Side-chain substitutions in a minibinder against 4-carboxymuconolactone decarboxylase

The target is 4-carboxymuconolactone decarboxylase from an Acidobacteriota bacterium.

Target sequence: MTDEEHFEKGLTMLRTMVGDAEADRIRHGWRDMSPDLERFILEFVAGRIWTRSTLDLKTRSLSTIAVLMALGRTSALELNVRMALGNGATKEEIFEVMLHMAPYAGFPAVWDGMKIASRIFSEGRTP

Starting binder sequence: SDKEMVRRMMKVFFPEFGDELGRELNQEFEEFMEENPDVDDEEEFYELLFEFLDFLEELIEENQ

Predicted structure:
Amino acid sequence: MTDEEHFEKGLTMLRTMVGDAEADRIRHGWRDMSPDLERFILEFVAGRIWTRSTLDLKTRSLSTIAVLMALGRTSALELNVRMALGNGATKEEIFEVMLHMAPYAGFPAVWDGMKIASRIFSEGRTP
Amino acid sequence: SDKEMVRRMMKVFFPEFGDELGRELNQEFEEFMEENPDVDDEEEFYELLFEFLDFLEELIEENQ
Repeated sequence: MTDEEHFEKGLTMLRTMVGDAEADRIRHGWRDMSPDLERFILEFVAGRIWTRSTLDLKTRSLSTIAVLMALGRTSALELNVRMALGNGATKEEIFEVMLHMAPYAGFPAVWDGMKIASRIFSEGRTP
Repeated sequence: SDKEMVRRMMKVFFPEFGDELGRELNQEFEEFMEENPDVDDEEEFYELLFEFLDFLEELIEENQ
């Protein structure tokens, strides 16, 4: 599979998870920082990693949320909470993952994650 | 309901702050829930929750 084929799969994946309009806004934001960043994320992260079938998309989203919250990656966490909802995770499942990380990441990280998730949930119009 | 789910989750957290602070956090949380009994709009509830969690975080920091 070529790099362009991975790019197109990655873009399709992003659109499936968050919808066309949101995907365009997100990818254009990456492109504005650097065209190479946009291509790397869509080709590799979305196109080669997230398209793998061993874990379903909900499991991938919840696992990703756990790591991003623990590391304090606020901007990436916001995106991945949106993606998790688009991949079928419930608000309860998202909060449960955050709570599960308390013994490993500490309560401050969990608290920050729940605040970010609450803000995303407050935008909560289902397309 | 989202309110019931949030209530269940918060009750797990409060004991971890010790008996005194945990009771205070629980009291503040139950007051928050009672002050907002008629909030049916999911977006409004989570907006209020975000602001309330911000308040609780300040209270926790003041007692650590």

All structures and effects on binding described here are computed rather than measured.

Mutant 1. With asparagine in place of the binder's Asp2, methionine for Glu43, phenylalanine for Tyr46 and histidine for Leu53, predicted affinity turns out lower. Originally, Glu43 pairs with the target's Arg125, Tyr46 lies against its Lys91, Phe95, Ser118, Phe121 and Ser122, and Leu53 meets its Trp111 and Lys115. The mutant has no reliable pose, so the cause cannot be located.

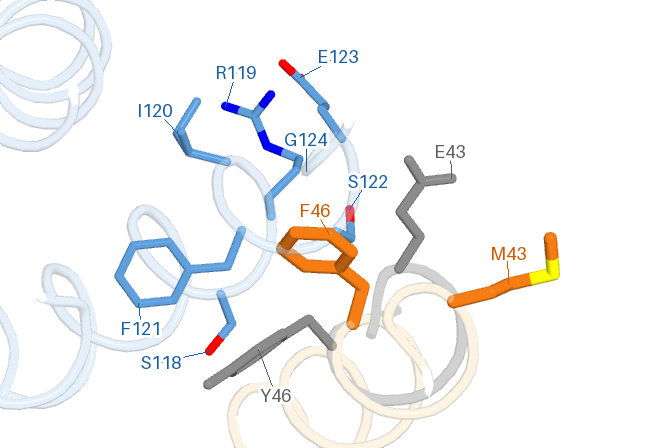
Phenylalanine for Tyr46 and methionine for Glu43, overlaid on the earlier pose near target Phe121 and Ser122, with old side chains gray, new ones orange and target residues blue. Each close-up shows one of several predicted models, with close polar atoms joined by dashes; the description keeps to bonds found in a majority of the models.

Mutant 2. In the model, phenylalanine in place of Glu42 appears to compromise binding. This glutamate, on the binder's third helix, forms a salt bridge with the target's Lys91. A neutral ring cannot replace that charge pair, which probably explains why the complex becomes uncertain.

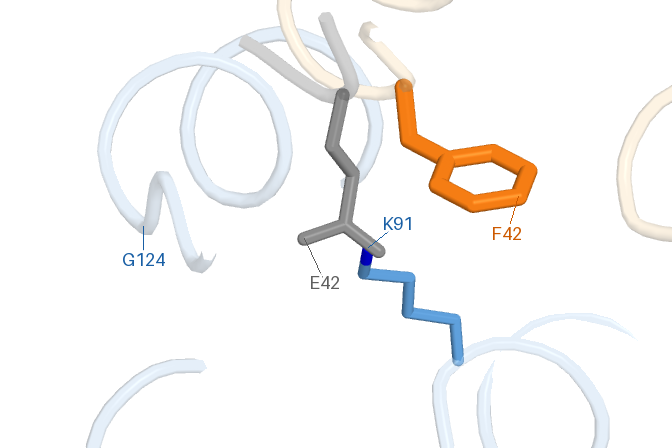
Phenylalanine in place of Glu42, with target Lys91 and Gly124.

Mutant 3. Grafting tryptophan in place of Asp2, glutamine for Glu42 and tyrosine for Phe50 onto the starting design loosens its predicted grip. The charge facing the target's Lys91 is again removed, while the ring that rests on its Lys115 and Arg119 gains a hydroxyl. Without a dependable pose, their effects cannot be separated.

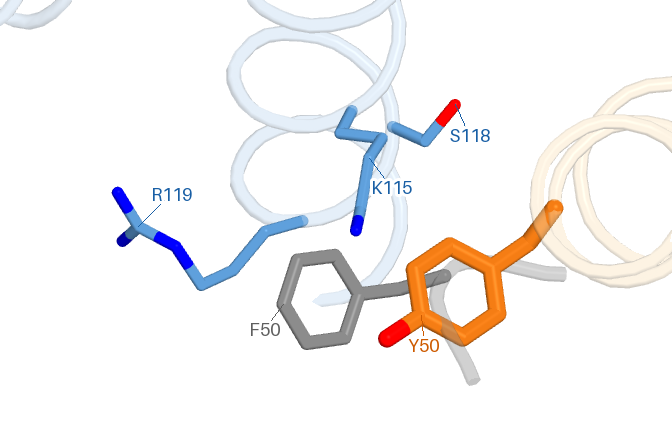
Tyrosine in place of Phe50, with target Lys115, Ser118 and Arg119.

Mutant 4. For threonine in place of Tyr46 and tryptophan for Leu53, the computed verdict is a loss. The binding mode is unresolved. Threonine may be too short to reach the target's Phe95 and Phe121, or tryptophan too bulky beside its Trp111.

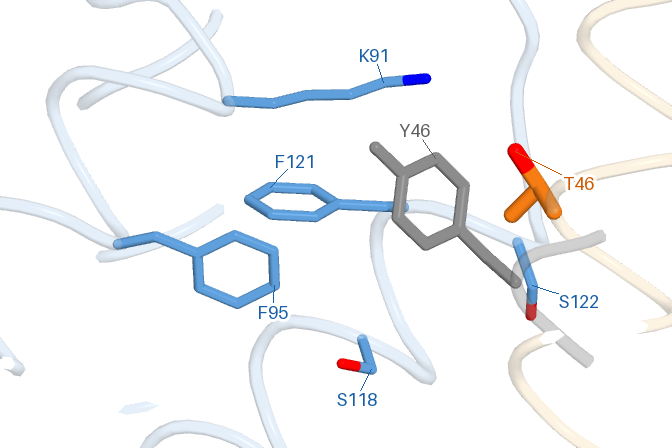
Threonine in place of Tyr46, with target Lys91, Phe95, Ser118, Phe121 and Ser122.

Mutant 5. Predicted affinity with tyrosine in place of Phe13 and glutamate for Asp54 is essentially unchanged. On the binder's first helix, the new ring keeps the target's Leu99, Phe107 and Val110 but loses Met114. The salt bridge from position 54 to the target's Lys115 fades to a marginal contact. Both losses seem tolerable, and the starting design is retained.

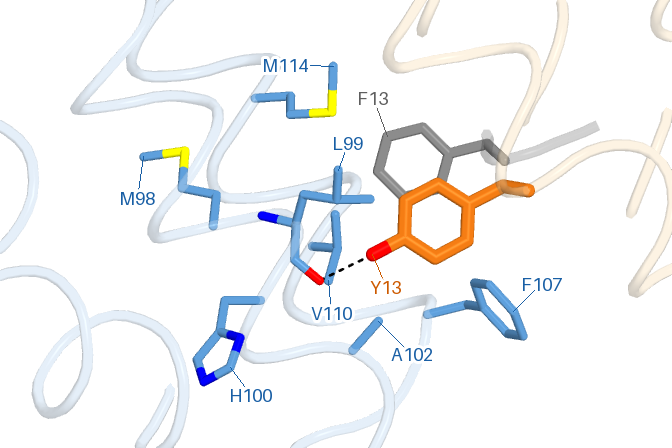
Tyrosine in place of Phe13, with target Leu99, Phe107, Val110 and Met114.

Mutant 6. Methionine in place of both Val12 and Leu56, with histidine for Glu57, appears neutral in the model. The methionines preserve contact with the target's Leu99 and Trp111, respectively. Histidine gives up a salt bridge to the target's Lys115 but replaces a like-charge approach to Asp112 with a hydrogen bond, so the effects may cancel. Some added packing from the binder's Phe17 and Leu49 brings no net benefit.

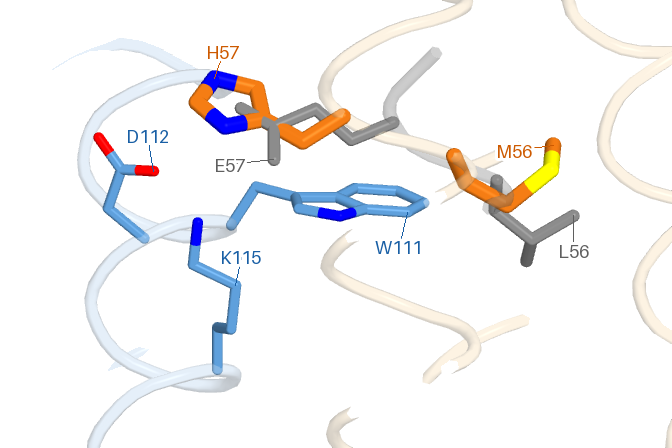
Histidine for Glu57 and methionine for Leu56, with target Trp111, Asp112 and Lys115.

Mutant 7. Introducing methionine in place of Glu16 improves the predicted grip. The glutamate holds a charge against the target's Phe107, whereas methionine contacts both Phe107 and Leu99. The binder's Phe13 leaves Phe107, but its Phe17 settles there and, with Phe14, against the target's Trp111. A flexible, nonpolar side chain evidently suits this hydrophobic patch, and the mutant becomes the best design so far.

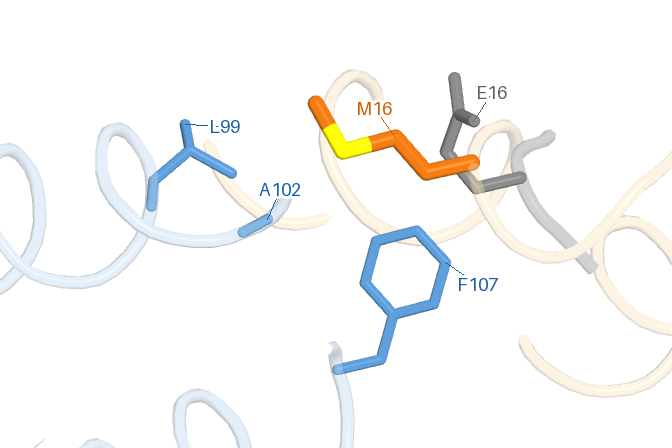
Methionine in place of Glu16, with target Leu99, Ala102 and Phe107.

Mutant 8. Phenylalanine in place of Met5, methionine for Arg8 and aspartate for Gln64 together give a large computed loss, with no trustworthy pose. Before substitution, Met5 lies on the target's Lys91, Glu92 and Phe95, and Arg8 pairs with Glu92. Gln64 has no stable contact, so the first-helix substitutions are the likelier causes.

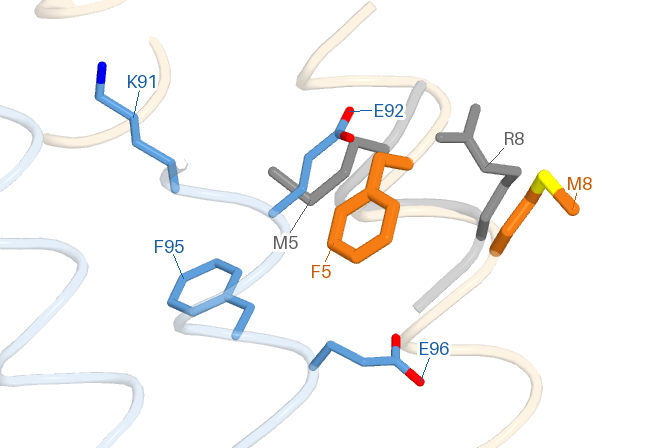
Phenylalanine for Met5 and methionine for Arg8, with target Lys91, Glu92, Phe95 and Glu96.

Mutant 9. With tyrosine in place of Met5 and isoleucine for Met16, predicted affinity falls. Tyrosine hydrogen-bonds to the target's Glu96 but leaves Lys91, and isoleucine keeps Phe107 but misses Leu99. The binder's Arg8 also loses its salt bridge, and its Phe13 and Phe14 leave the target's Trp111, although Met10 arrives there. The new contacts apparently fail to repay these losses.

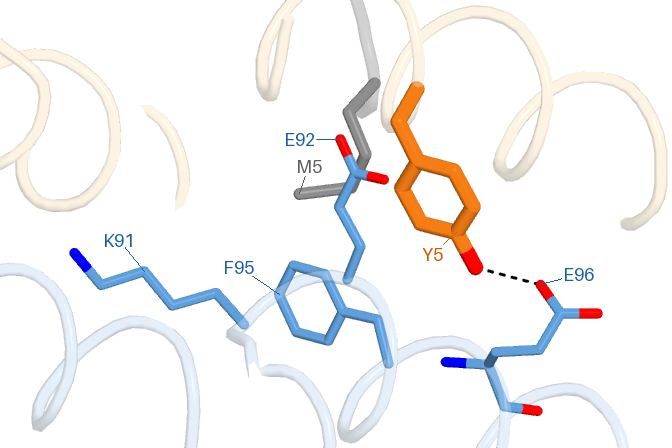
Tyrosine in place of Met5, with target Lys91, Glu92, Phe95 and Glu96.

Mutant 10. Alanine in place of Glu43 appears to have little effect on modelled binding. In the best design so far, the glutamate touches the target's Ser122, Glu123 and Gly124, while alanine reaches only Ser122. The outer contacts seem dispensable, but the mutant is not adopted.

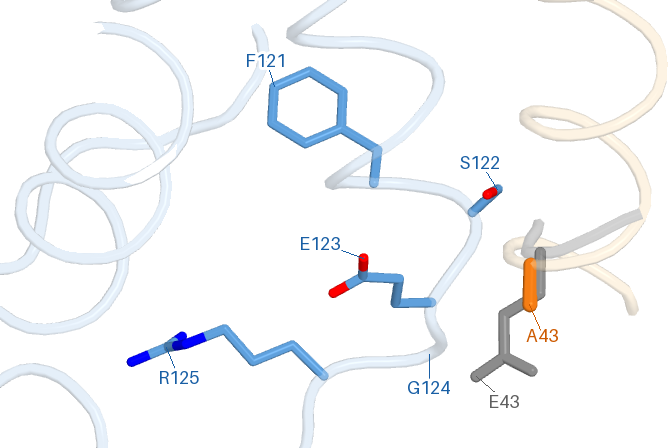
Alanine in place of Glu43, with target Phe121 through Arg125.

Mutant 11. Grafting tyrosine in place of Leu49, tryptophan for Phe50 and glycine for Glu57 onto the best design so far greatly loosens its predicted grip. No convincing pose remains. Larger rings may crowd the target helix around Ser118 and Arg119, while glycine removes a salt bridge to its Lys115 and could destabilize the binder's own helix.

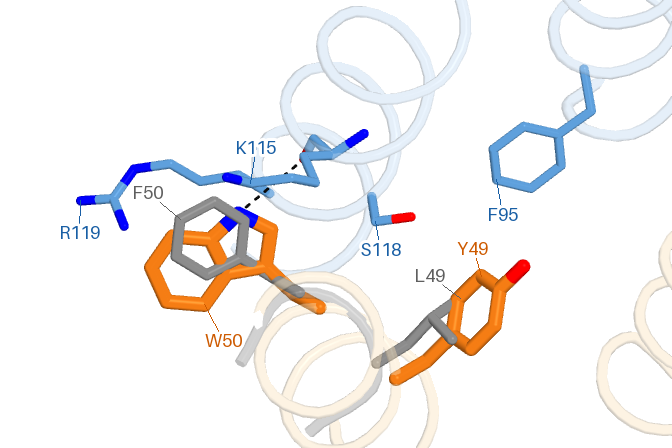
Tryptophan for Phe50 and tyrosine for Leu49, with target Phe95, Lys115, Ser118 and Arg119.

Mutant 12. For alanine in place of Val12, lysine for Phe14 and tyrosine for Phe50, the computed verdict is a large loss. Alanine offers less surface to the target's Leu99, and lysine puts a charge where a ring met its Trp111. Either could matter, as could the tyrosine, but the pose is too uncertain to tell.

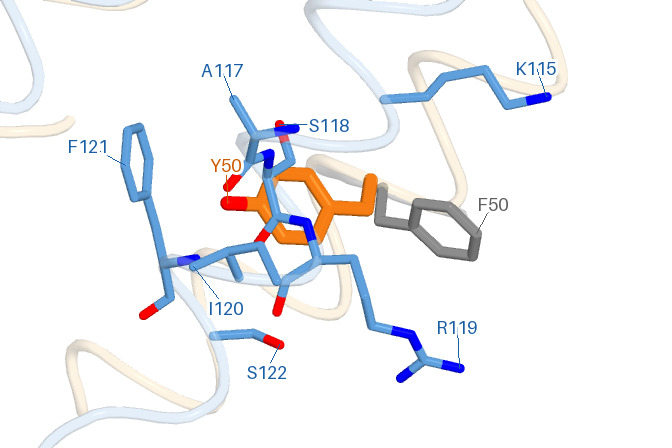
Tyrosine in place of Phe50, overlaid on the earlier pose near target Lys115, Ser118 and Arg119.

Mutant 13. Predicted affinity following alanine in place of Glu43, tryptophan for Tyr46 and lysine for Glu47 turns out higher. Tryptophan meets the same target residues as tyrosine, including Phe95 and Phe121, and position 47 still only grazes the target's Ser122. Since the alanine alone is neutral, a broader ring or the charge reversal may be responsible, though the contacts do not settle this. All three substitutions are carried forward.

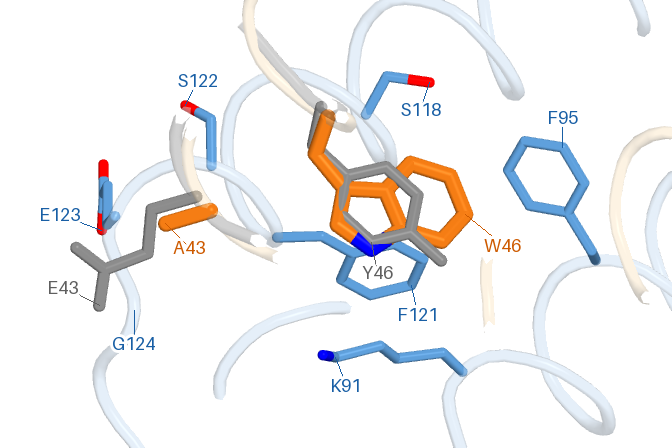
Tryptophan for Tyr46 and alanine for Glu43, with target Lys91, Phe95, Ser118, Phe121 and Ser122.

Mutant 14. In the model, leucine in place of Phe13, valine for Phe50, methionine for Leu53 and aspartate for Glu57 appear to boost binding. Leucine retains the target's Leu99 and Trp111 but releases Phe107, Val110 and Met114. Valine keeps Ser118 and Arg119, and methionine keeps Trp111, Met114 and Lys115, though without the backbone hydrogen bond to Trp111. Aspartate preserves the Lys115 salt bridge, hydrogen-bonds to Trp111 and avoids the target's Asp112. The binder's Met10 and Met16 also gain contact with the target's Trp111 and Ala102, respectively. Smaller side chains and reduced repulsion may let the helices seat better, but no single substitution can be credited. The whole set is kept.

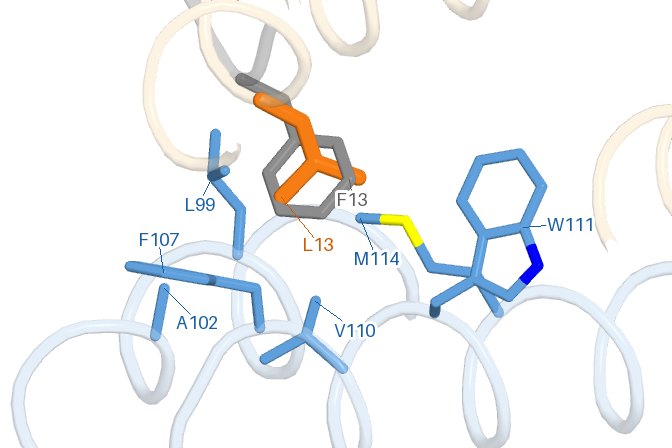
Leucine in place of Phe13, with target Leu99, Phe107, Val110, Trp111 and Met114.

Mutant 15. Placing lysine at Glu28 leaves the predicted grip about the same. Neither residue makes lasting contact with the target from this site on the binder's second helix. The binder's Phe17 slips off the target's Trp111 at no evident cost, and Glu28 stays.

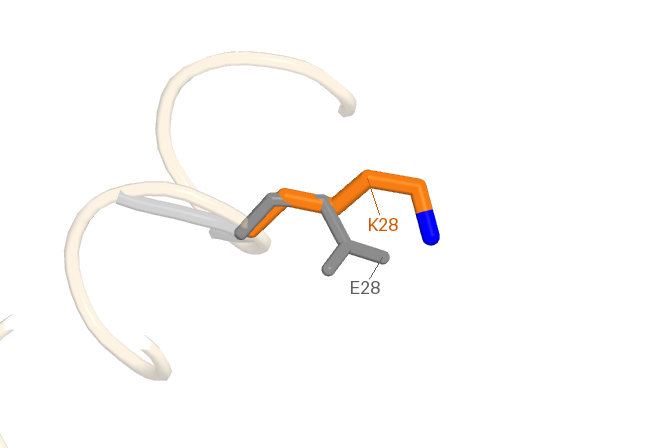
Lysine in place of Glu28, with no target residue near enough to be drawn.

Mutant 16. Aspartate in place of Val12, with glutamine for both Leu49 and Met53, produces a large computed loss and no credible pose. Each substitution makes a nonpolar position polar. Those facing the target's Leu99 (position 12) and its Trp111 and Met114 (position 53) are the likeliest to suffer from shedding water without finding a polar partner.

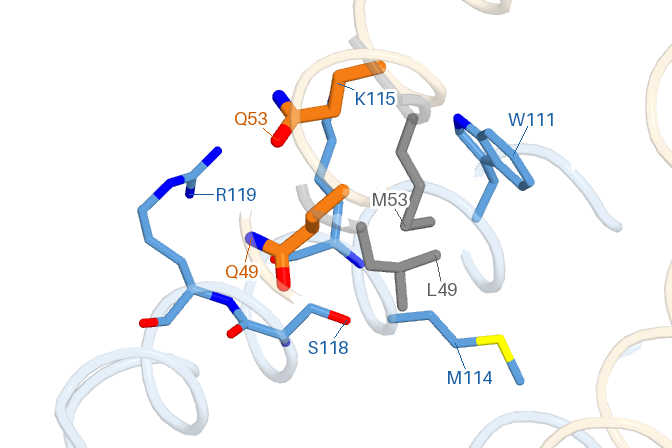
Glutamine for Met53 and Leu49, overlaid on the earlier pose near target Trp111, Met114, Lys115 and Ser118.

Mutant 17. With methionine in place of Leu49 and arginine for Met53, predicted affinity is far lower. Leu49 only brushes the target's Ser118, whereas arginine would bring a positive charge to its Met114 and Lys115. Arginine is therefore the stronger suspect, although the complex is too poorly defined to confirm it.

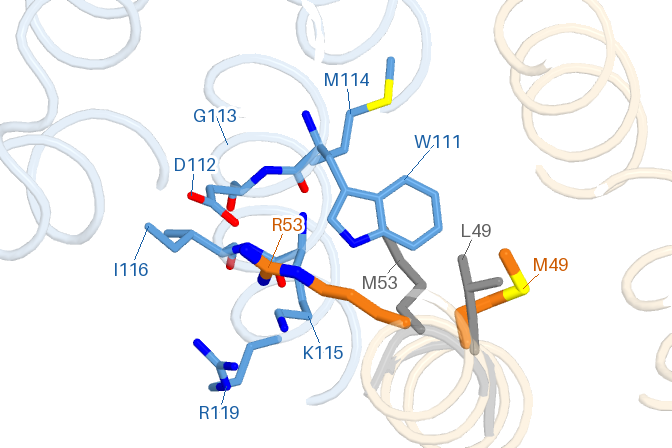
Arginine for Met53 and methionine for Leu49, overlaid on the earlier pose near target Trp111, Met114 and Lys115.

Mutant 18. Glutamate in place of Val6 and lysine for Arg8 appear to compromise modelled binding severely. Position 6 remains at the fringe of the target's Phe95, now bearing a charge. Lysine fails to keep arginine's salt bridge with the target's Glu92, suggesting that positive charge alone is insufficient at position 8, though the glutamate may share responsibility.

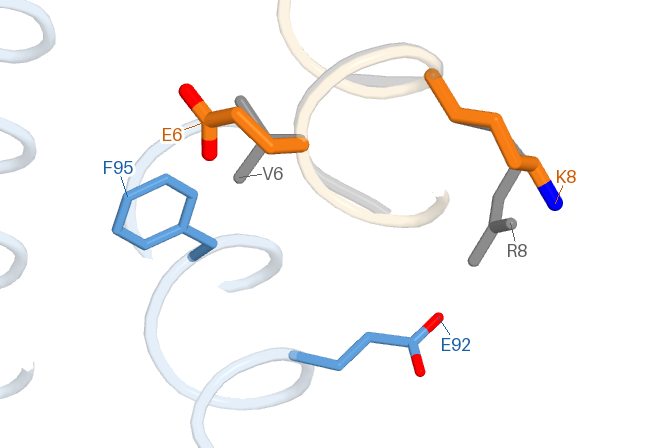
Glutamate for Val6 and lysine for Arg8, with target Glu92 and Phe95.

Mutant 19. Grafting lysine in place of Met9 and phenylalanine for Trp46 onto the best design so far improves its predicted grip. Methionine lies against the target's Phe95 and Glu96; lysine keeps the Phe95 contact and forms salt bridges with Glu92 and Glu96. Phenylalanine gives up Phe95 but retains the target's Lys91, Ser118, Phe121 and Ser122. The new charge pairs plausibly explain the gain, although the substitutions are not tested separately. Both are kept.

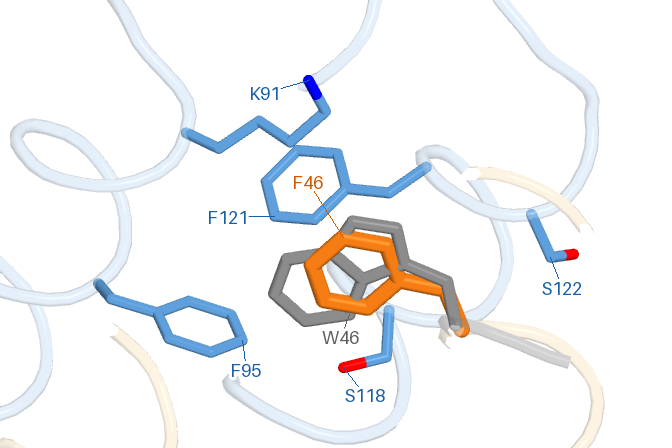
Phenylalanine in place of Trp46, with target Lys91, Phe95, Ser118, Phe121 and Ser122.

Mutant 19 is the best design overall, with a confidently modelled interface and far better predicted binding than the start. It carries Lys9, Leu13, Met16, Ala43, Phe46, Lys47, Val50, Met53 and Asp57.

Final binder sequence: SDKEMVRRKMKVLFPMFGDELGRELNQEFEEFMEENPDVDDEAEFFKLLVEFMDFLDELIEENQ

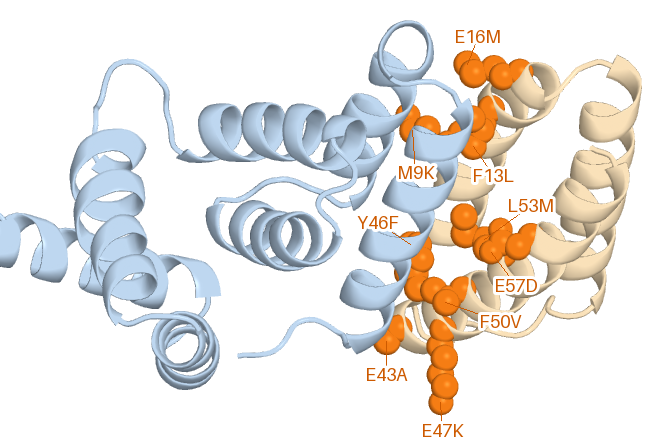
The final complex, with the target pale blue, the binder pale orange and the side chains that differ from the start as orange spheres.

The predictions favor a binder whose first and third helices cover the target's hydrophobic surface from Leu99 and Phe107 to Trp111 and Met114. Nonpolar side chains suit binder positions 10, 12, 13, 14, 16, 17, 53 and 56, with methionine at 16 the one benefit shown in isolation. Position 46 favors an aromatic ring against the target's Phe121, while small residues suffice at 43 and 50. Around this core, the preferred design keeps Met5 on the target's Phe95 and matches its charges: Arg8 and Lys9 face the target's Glu92 and Glu96, Asp2 and Glu42 its Lys91, and Asp54 and Asp57 its Lys115.

The predictions disfavor removing the acid at binder position 42. Less certainly, because these substitutions occur only in combination, they argue against replacing Arg8, putting rings at 5, using tyrosine or tryptophan at 50, placing tryptophan or polar residues at 53, and introducing charge at 6, 12 or 14.